# Substitutions in an antibody against a putative pre-16S rRNA nuclease

An aspartate in a loop between a helix and a strand is the most distinctive residue of this site on the putative pre-16S rRNA nuclease of Ignavibacteria bacterium. In the starting model, both the heavy chain (HC) and the light chain (LC) of an antibody Fv reach it. All structures and outcomes here come from structure prediction, with no binding measured.

Target sequence: MGRILGIDFGVKRIGLSLSDPTKTLASPLPTIQNDHKTIEKIINIINQNEVEKIVIGYPVNMNGSKSEICKFVDEFISDLTKKIDIEIIKRDERLTSYIAEQQILESVKSKKKRQDKSLIDQFSARIILQEYLDEIKSNKS

Starting antibody: VH: QVQLQESGAELVRPGASVKLSCKASGYTSTNYKMNWVKQRPGQGLEWIGNIYVANGDANYNQKFKDKATLTVDKSSNTAYIQLSSPTSEDSAVYYCTRKHDGVRYWGQGTTLTVSA VL: DIQLTQSPALMSASPGEKVTMTCSASSSVASVYWYQQKPRSSPKPWIYLTSNLASGVPARFSGSGSGTSYSLTISSMEAEDAATYYCQQGPIIPLTFGGGTKLELK

The two are predicted to dock like this:
């Protein structure tokens, strides 16, 4: 059984999460820097964890139009899939950062840690993936 | 369910450019790569290249970079392969393929025959 | 580019026999995929990620391997299993395929 990798793309940092093999629960992975090594690092994660699919956030503007970040996500998808043949799902994340901040407020007591951008990225990546996992589980019932 | 419908068989003269099509339908989006694969009679499979349907970015096997041109019409979810200056070595079945939900779907194949 | 060598190129088996065919990669790969192709048909997904059976594939089929050495096994040959089987290294681009193993019913 393959796993699903969740990605919260950013121009500076990439938030990551990974499903269990039963595709039930999303867990965060360490955030990585977005640099010239990004594609190689993601390919290594895919191979090491037998990832069969990626779910990536697609942060359209609240009116539904493409944001500037969506253009970078499309470029990232194109560059990644030039090197590896893997299925990608784009997922609307207009509210994901807000939900991540609320979950951090609820579960992380340290004000200094709540302001840690890598923690925000991890929560966002987990939310993106968990929502997808919940959706596909609901469709199976 | 993903379905890939390829254009019909083609008979062309050497040097006459040809364009084959592959229309995707079913549970699909345009966020995927369409791959093209060549199979000569009685022989194995060769990957030609792929194209990202959402933005038209194509990626080619080095063997085919001067032979094949991949394009896409995003609005109709249709991918194309154009073969330049065909020779008898280009006579083959051409498949389009894509992954969806862990499974690679294949079109039915388009037979291209390049006559003498 | 990663080259895949399938062995044997041609084999035959009687109903009930165990069948094993191999796929060797020129360098280490993360996994392989297997396709079944019958005459006048497109290849069908058969095994993905080395050992996972595609939907509708009989339980008598299995896949295994790692690194540079992979195999497809049929525990007990059935007449319907006569076909050509291709391995594909995956998922590294350029995609490359083995030359095929043609399995005939004896």
């Amino acid at each position: 059984m393959g796993r699903i990798l969740g990605i919260d793309f950013g121009v500076k940092r990439i938030g990551l999460s990974l499903s269990d093999p039963t595709k039930t629960l999303a867990s965060p992975l360490p955030t990585i820097q977005n640099d010239h090594k990004t594609i190689e690092k993601i390919i290594n994660i895919i191979n090491q964890n037998e990832v069969e699919k990626i779910v990536i956030g697609y942060p359209v503007n609240m009116n539904g139009s493409k944001s500037e970040i969506c253009k970078f996500v499309d470029e990232f998808i194109s560059d990644l899939t030039k090197k590896i043949d893997i299925e990608i799902i784009k997922r609307d994340e207009r509210l994901t950062s807000y939900i991540a901040e609320q979950q951090i407020l609820e579960s992380v007591k340290s004000k200094k840690k709540r302001q840690d951008k890598s923690l925000i990225d991890q929560f966002s990546a987990r939310i993106i993936l968990q929502e997808y996992l919940d959706e596909i589980k609901s469709n199976k019932s | 369910q993903v379905q890939l419908q390829e254009s019909g068989a083609e008979l062309v003269r050497p040097g006459a450019s040809v364009k084959l099509s592959c229309k995707a339908s079913g549970y699909t989006s345009t966020n995927y790569k369409m791959n093209w694969v060549k199979q000569r009679p009685g022989q194995g499979l060769e990957w030609i290249g792929n194209i990202y349907v959402a933005n038209g970015d194509a990626n080619y096997n080095q063997k085919f970079k001067d032979k094949a041109t991949l394009t896409v019409d995003k609005s109709s979810n249709t991918a194309y392969i154009q073969l330049s200056s065909p020779t008898s070595e280009d006579s083959a079945v051409y498949y389009c393929t894509r992954k969806h939900d862990g499974v690679r779907y294949w079109g039915q194949g388009t037979t291209l025959t390049v006559s003498a | 580019d990663i080259q895949l060598t399938q062995s044997p190129a041609l084999m035959s088996a009687s109903p009930g026999e165990k069948v094993t065919m191999t796929c060797s990669a020129s360098s280490s790969v993360a996994s392989v995929y297997w396709y079944q192709q019958k005459p006048r048909s497109s290849p069908k997904p058969w095994i993905y990620l080395t050992s996972n059976l595609a939907s509708g594939v009989p339980a008598r089929f299995s896949g295994s391997g790692s690194g540079t050495s992979y195999s497809l096994t049929i525990s007990s040959m059935e007449a319907e299993d006569a076909a050509t089987y291709y391995c594909q290294q995956g998922p590294i681009i350029p995609l490359t395929f083995g030359g095929g193993t043609k399995l005939e019913l004896k």

Antibody residues are marked HC or LC and numbered sequentially along each chain; unmarked residues belong to the target. Each variant is compared with the working design, the best so far.

Variant 1. Valine goes in place of LC Pro91, a CDR-L3 residue that rests against Ile84 and the loop aspartate, Asp85, and shares a backbone hydrogen bond with the latter. The substitution is predicted to be neutral, and proline stays. Valine keeps the bond and the Ile84 contact but gives up packing against Asp85, which HC Lys33 picks up. These shifts may offset each other.

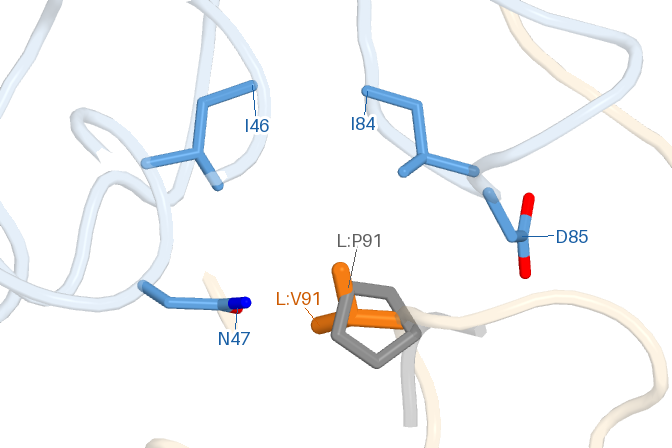
Valine (orange) in place of LC Pro91 (gray), with target residues Ile46, Asn47, Ile84 and Asp85 in blue. Only one of the repeated predictions is pictured each time, with dashes for its possible hydrogen bonds; the discussion ignores those that don't recur across predictions.

Variant 2. In CDR-H3, tyrosine goes in place of HC Lys99, which lies against Asp85, forms a salt bridge with it and hydrogen-bonds to its backbone. Predicted binding is about the same, so lysine remains. Tyrosine exchanges those interactions for contact with Glu52. The salt bridge may be dispensable because HC Arg104 also pairs with Asp85.

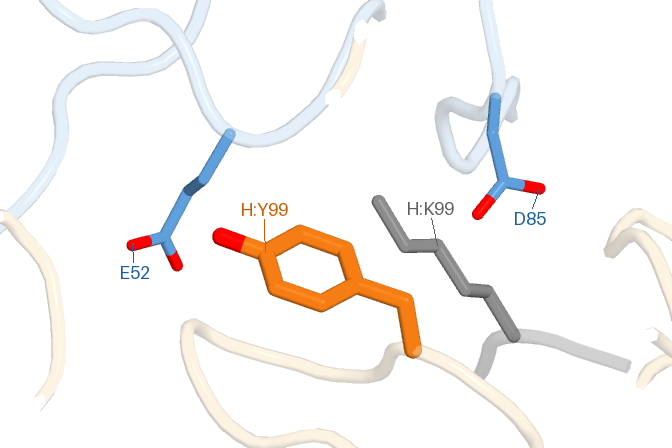
Tyrosine in place of HC Lys99, with target Glu52 and Asp85.

Variant 3. Glycine is tried in place of HC Asp101. This CDR-H3 aspartate forms a salt bridge with Lys53 and bonds through its backbone to Glu87, whose like charge is close by. The modelled interface deteriorates, and the variant is dropped. Glycine only grazes Glu52 and Glu87. Losing a polar partner for Lys53 probably matters, and glycine's flexibility may make the backbone bond harder to hold.

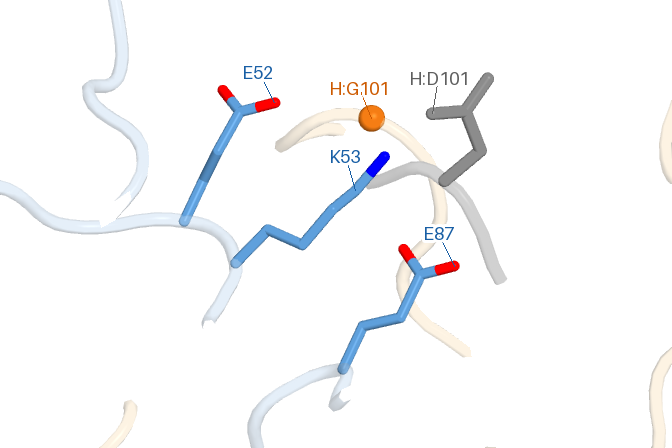
Glycine in place of HC Asp101, with target Glu52, Lys53 and Glu87.

Variant 4. CDR-H1 receives glutamine in place of HC Lys33, which touches Thr81 and hydrogen-bonds to it. The predicted effect is positive, and glutamine joins the working design. It stays against Thr81 and bonds to the backbone of Thr81, Ile84 and Ile86. An amide both donates and accepts hydrogen bonds, whereas lysine's amine only donates, so glutamine plausibly suits the exposed backbone where the helix ends. Among other shifts, HC Arg98 gains a salt bridge with Glu87, which may contribute.

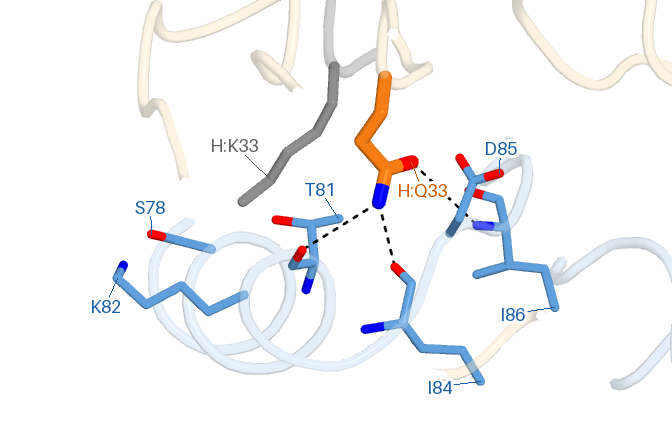
Glutamine in place of HC Lys33, with target Thr81, Ile84, Asp85 and Ile86.

Variant 5. Glutamine goes in place of LC Leu49, which sits in CDR-L2 against Met1 and Glu50. The modelled interface is no better or worse, and leucine is kept. Glutamine replaces that packing with a hydrogen bond to the backbone of Gly2, apparently an even trade.

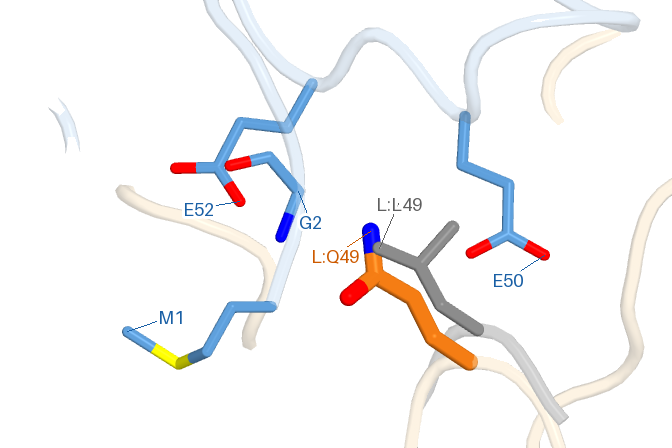
Glutamine in place of LC Leu49, with target Met1, Gly2, Glu50 and Glu52.

Variant 6. This variant has phenylalanine in place of HC Tyr52, a CDR-H2 residue that leans on Ile77 and Thr81 of the helix. The change is predicted to be tolerated, without gain, and is not adopted. Phenylalanine retains only the Ile77 contact, suggesting that the tyrosine hydroxyl adds little.

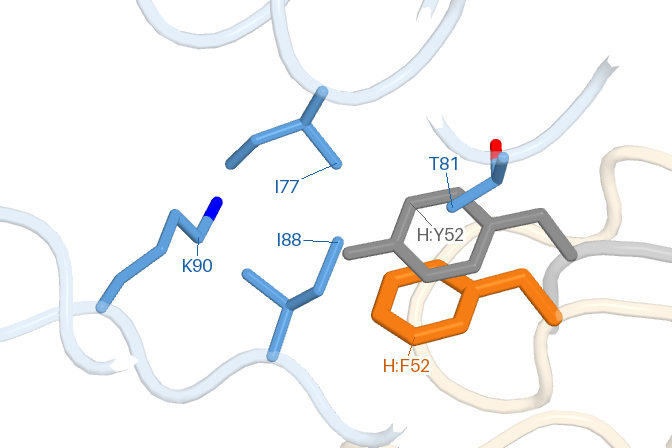
Phenylalanine in place of HC Tyr52, with target Ile77, Thr81, Ile88 and Lys90.

Variant 7. In CDR-L3, leucine goes in place of LC Ile93, which contacts Lys83 and Ile84 and bonds to Lys83 backbone to backbone. Predicted binding holds steady, so isoleucine stays. Leucine preserves all of this and also reaches Asp85. Either branched hydrophobic side chain seems able to support the main-chain pairing.

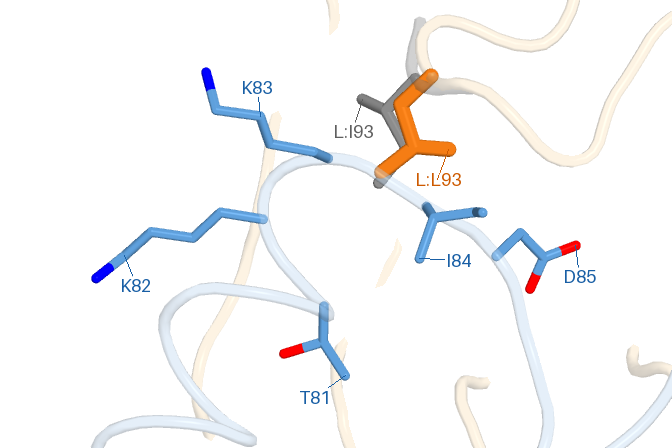
Leucine in place of LC Ile93, with target Lys83, Ile84 and Asp85.

Variant 8. Glutamine in place of HC Asn59 lengthens a CDR-H2 side chain that lies against Lys82. The predicted effect is negligible, and the working design is unchanged. Glutamine meets the same lysine, and its extra methylene appears to bring no new partner within reach.

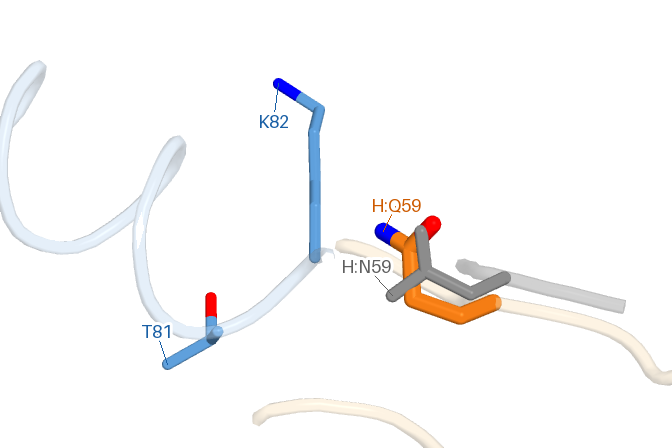
Glutamine in place of HC Asn59, with target Thr81 and Lys82.

Variant 9. Tryptophan in place of HC Tyr52 enlarges the ring that contacts Ile77 and Thr81. This is predicted to be neutral, and tyrosine remains. The indole keeps Thr81 and exchanges Ile77 for Ile88 on the strand. Together with phenylalanine, it suggests that this patch accepts aromatic rings of different sizes without a clear preference.

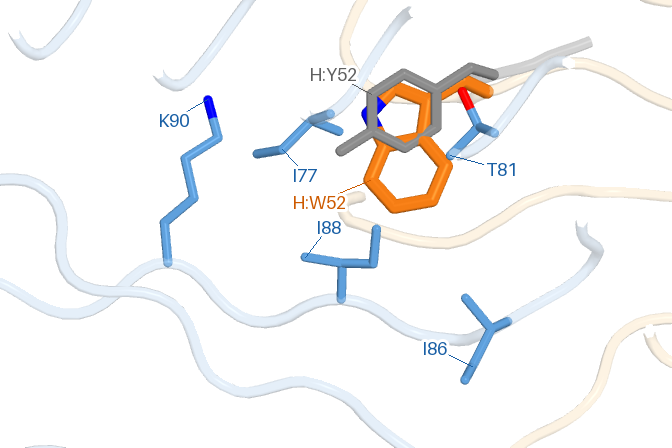
Tryptophan in place of HC Tyr52, with target Ile77, Thr81 and Ile88.

Variant 10. Asparagine goes in place of HC Asp101, which pairs with Lys53, bonds through its backbone to Glu87 and sits near the negative charges of Glu52 and Glu87. Predicted binding is essentially unchanged, and aspartate is retained. Asparagine hydrogen-bonds to Lys53 and keeps the backbone bond. Set beside glycine, this implies that these polar links matter more than the charge, whose attraction to Lys53 may be offset by repulsion from the glutamates.

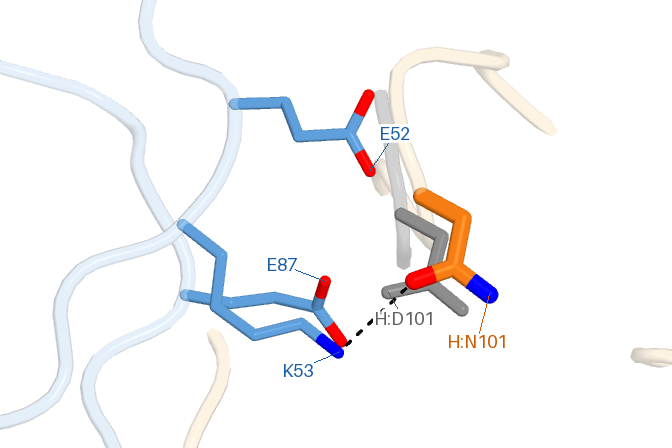
Asparagine in place of HC Asp101, with target Glu52, Lys53 and Glu87.

Variant 11. Lysine is tried in place of HC Asn59, the residue resting on Lys82. The modelled interface fares about the same, so asparagine stays. The new lysine scarcely reaches Lys82, perhaps because like charges keep apart. That contact seems to count for little.

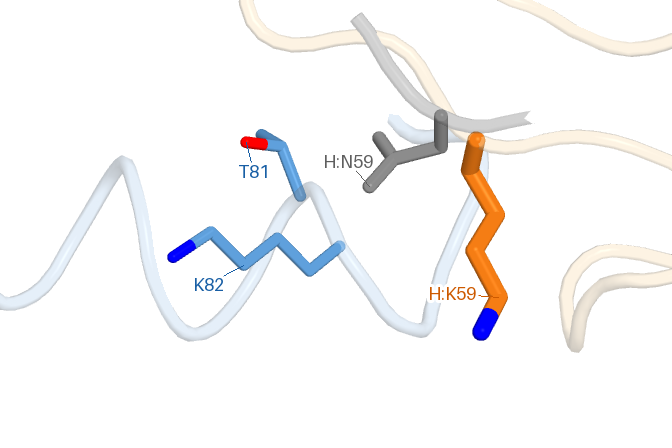
Lysine in place of HC Asn59, with target Thr81 and Lys82.

Variant 12. CDR-H2 takes asparagine in place of HC Asp57, which hydrogen-bonds to Ser78. The substitution is predicted to be tolerated but offers no advantage and is set aside. The Ser78 bond persists, although HC Gln33 loses its bond to the Thr81 backbone. A serine hydroxyl can pair with an amide or a carboxylate, which probably makes the charge unnecessary.

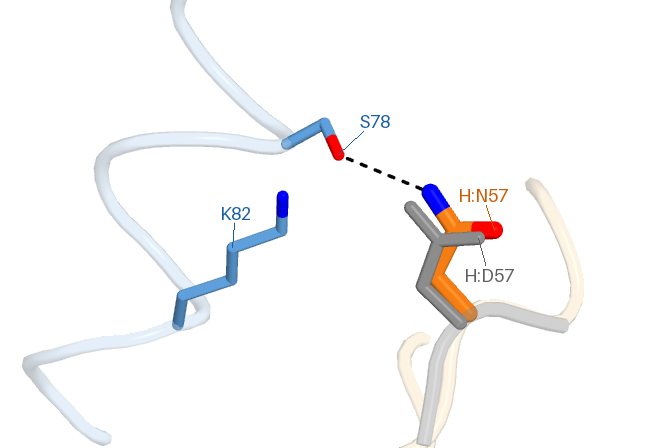
Asparagine in place of HC Asp57, with target Ser78 and Lys82.

Variant 13. Serine goes in place of LC Asn52, a CDR-L2 residue that hydrogen-bonds to the backbone of Met1. The predicted effect is neutral, and asparagine remains. Serine also bonds to that backbone, so a shorter polar side chain appears sufficient.

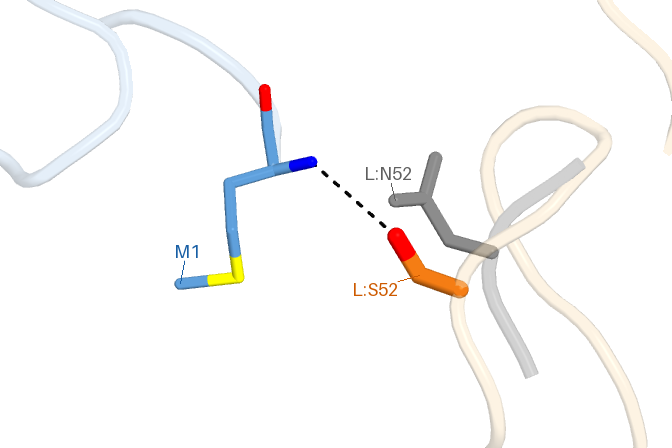
Serine in place of LC Asn52, with target Met1.

Variant 14. Isoleucine goes in place of LC Pro91, which now packs against Ile84 and shares a backbone bond with Asp85. Predicted binding is stronger, and isoleucine is carried forward. It makes the same contacts as proline, while HC Lys99 gains packing against Asp85 and LC Leu49 loses it against Glu50. The contacts do not clearly explain the gain. Isoleucine may fill the space beside Ile84 better than proline or the smaller valine, but valine was tried before HC Gln33 was present, so the comparison is imperfect.

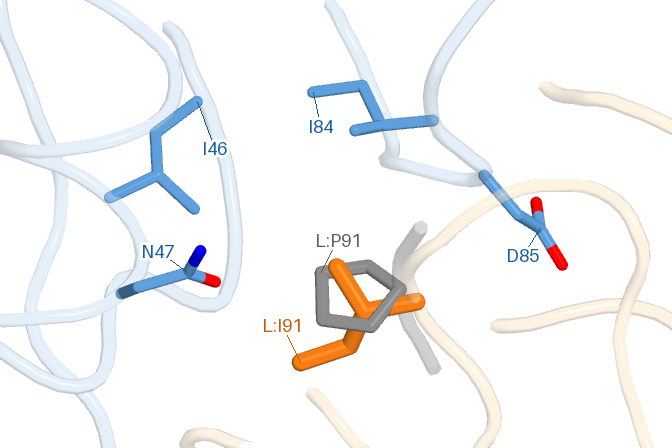
Isoleucine in place of LC Pro91, with target Ile46, Asn47, Ile84 and Asp85.

Variant 15. In CDR-H1, aspartate goes in place of HC Asn31, which lies along Ile88 and Ile89 and pairs its backbone with that of Ile88. The modelled interface neither improves nor deteriorates, and asparagine is kept. Aspartate reproduces these contacts, probably because it has a similar shape and the hydrogen bond uses only main-chain atoms.

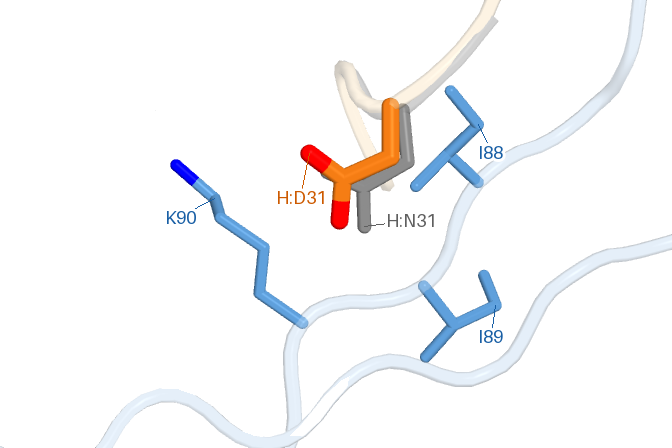
Aspartate in place of HC Asn31, with target Ile88, Ile89 and Lys90.

Variant 16. Glutamate goes in place of LC Ile92, a CDR-L3 residue in glancing contact with Ile43, Asn47, Lys83 and Ile84. The substitution is predicted to be deleterious and is discarded. Glutamate brushes only Lys83. HC Gln33 and HC Lys99 stop packing against Asp85, and HC Tyr52 leaves Thr81 while gaining a bond to the Ile88 backbone. A carboxylate is likely a poor match for the nearby target isoleucines and may shift how the antibody sits.

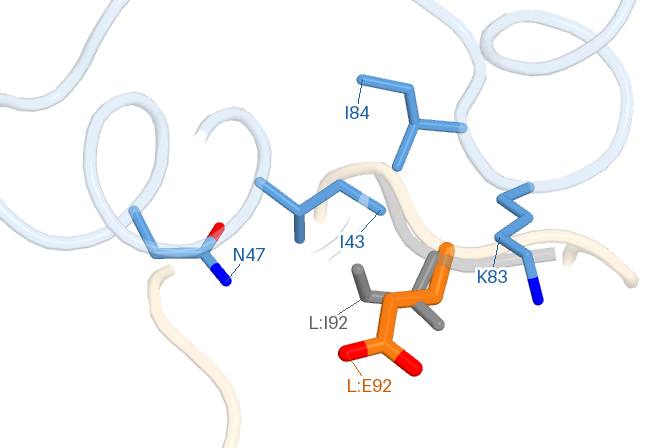
Glutamate in place of LC Ile92, with target Ile43, Asn47, Lys83 and Ile84.

The best design has glutamine in place of HC Lys33 and isoleucine in place of LC Pro91. Its modelled interface is far better than the starting one and is predicted with confidence.

Final antibody: VH: QVQLQESGAELVRPGASVKLSCKASGYTSTNYQMNWVKQRPGQGLEWIGNIYVANGDANYNQKFKDKATLTVDKSSNTAYIQLSSPTSEDSAVYYCTRKHDGVRYWGQGTTLTVSA VL: DIQLTQSPALMSASPGEKVTMTCSASSSVASVYWYQQKPRSSPKPWIYLTSNLASGVPARFSGSGSGTSYSLTISSMEAEDAATYYCQQGIIIPLTFGGGTKLELK

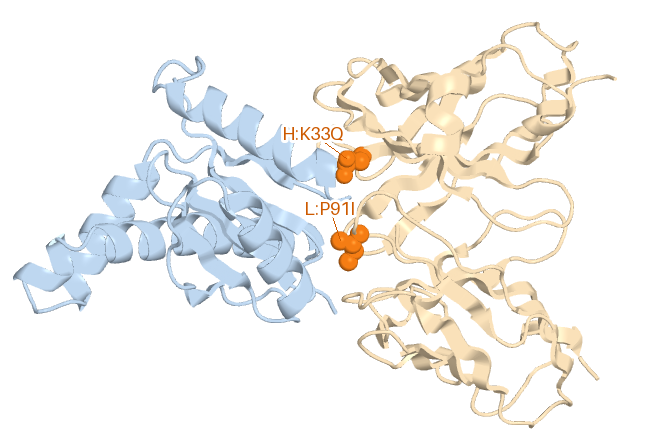
The final complex, with the target pale blue, the antibody pale orange and the side chains that differ from the start as orange spheres.

The predictions favor a binder that grips the loop around Asp85 by both its backbone and its side chains. The clearest preferences are glutamine at HC 33, bonding to exposed backbone, and isoleucine at LC 91, beside Ile84. In the final model, HC Asn35, HC Lys99, HC Arg104 and LC Leu95 also surround Asp85, while HC Arg98 and HC His100 engage Glu87. Of these, only HC Lys99 is varied here, and tyrosine serves about as well in the starting design.

Around this core, the models favor aspartate or asparagine at HC 101 to meet Lys53. They accept an aromatic ring at HC 52, isoleucine or leucine at LC 93, and small polar side chains at HC 31, HC 57 and LC 52, while HC 59 and LC 49 appear permissive. They argue against glycine at HC 101 and against a negative charge at LC 92, where even a lightly touching hydrophobic residue fares better than glutamate.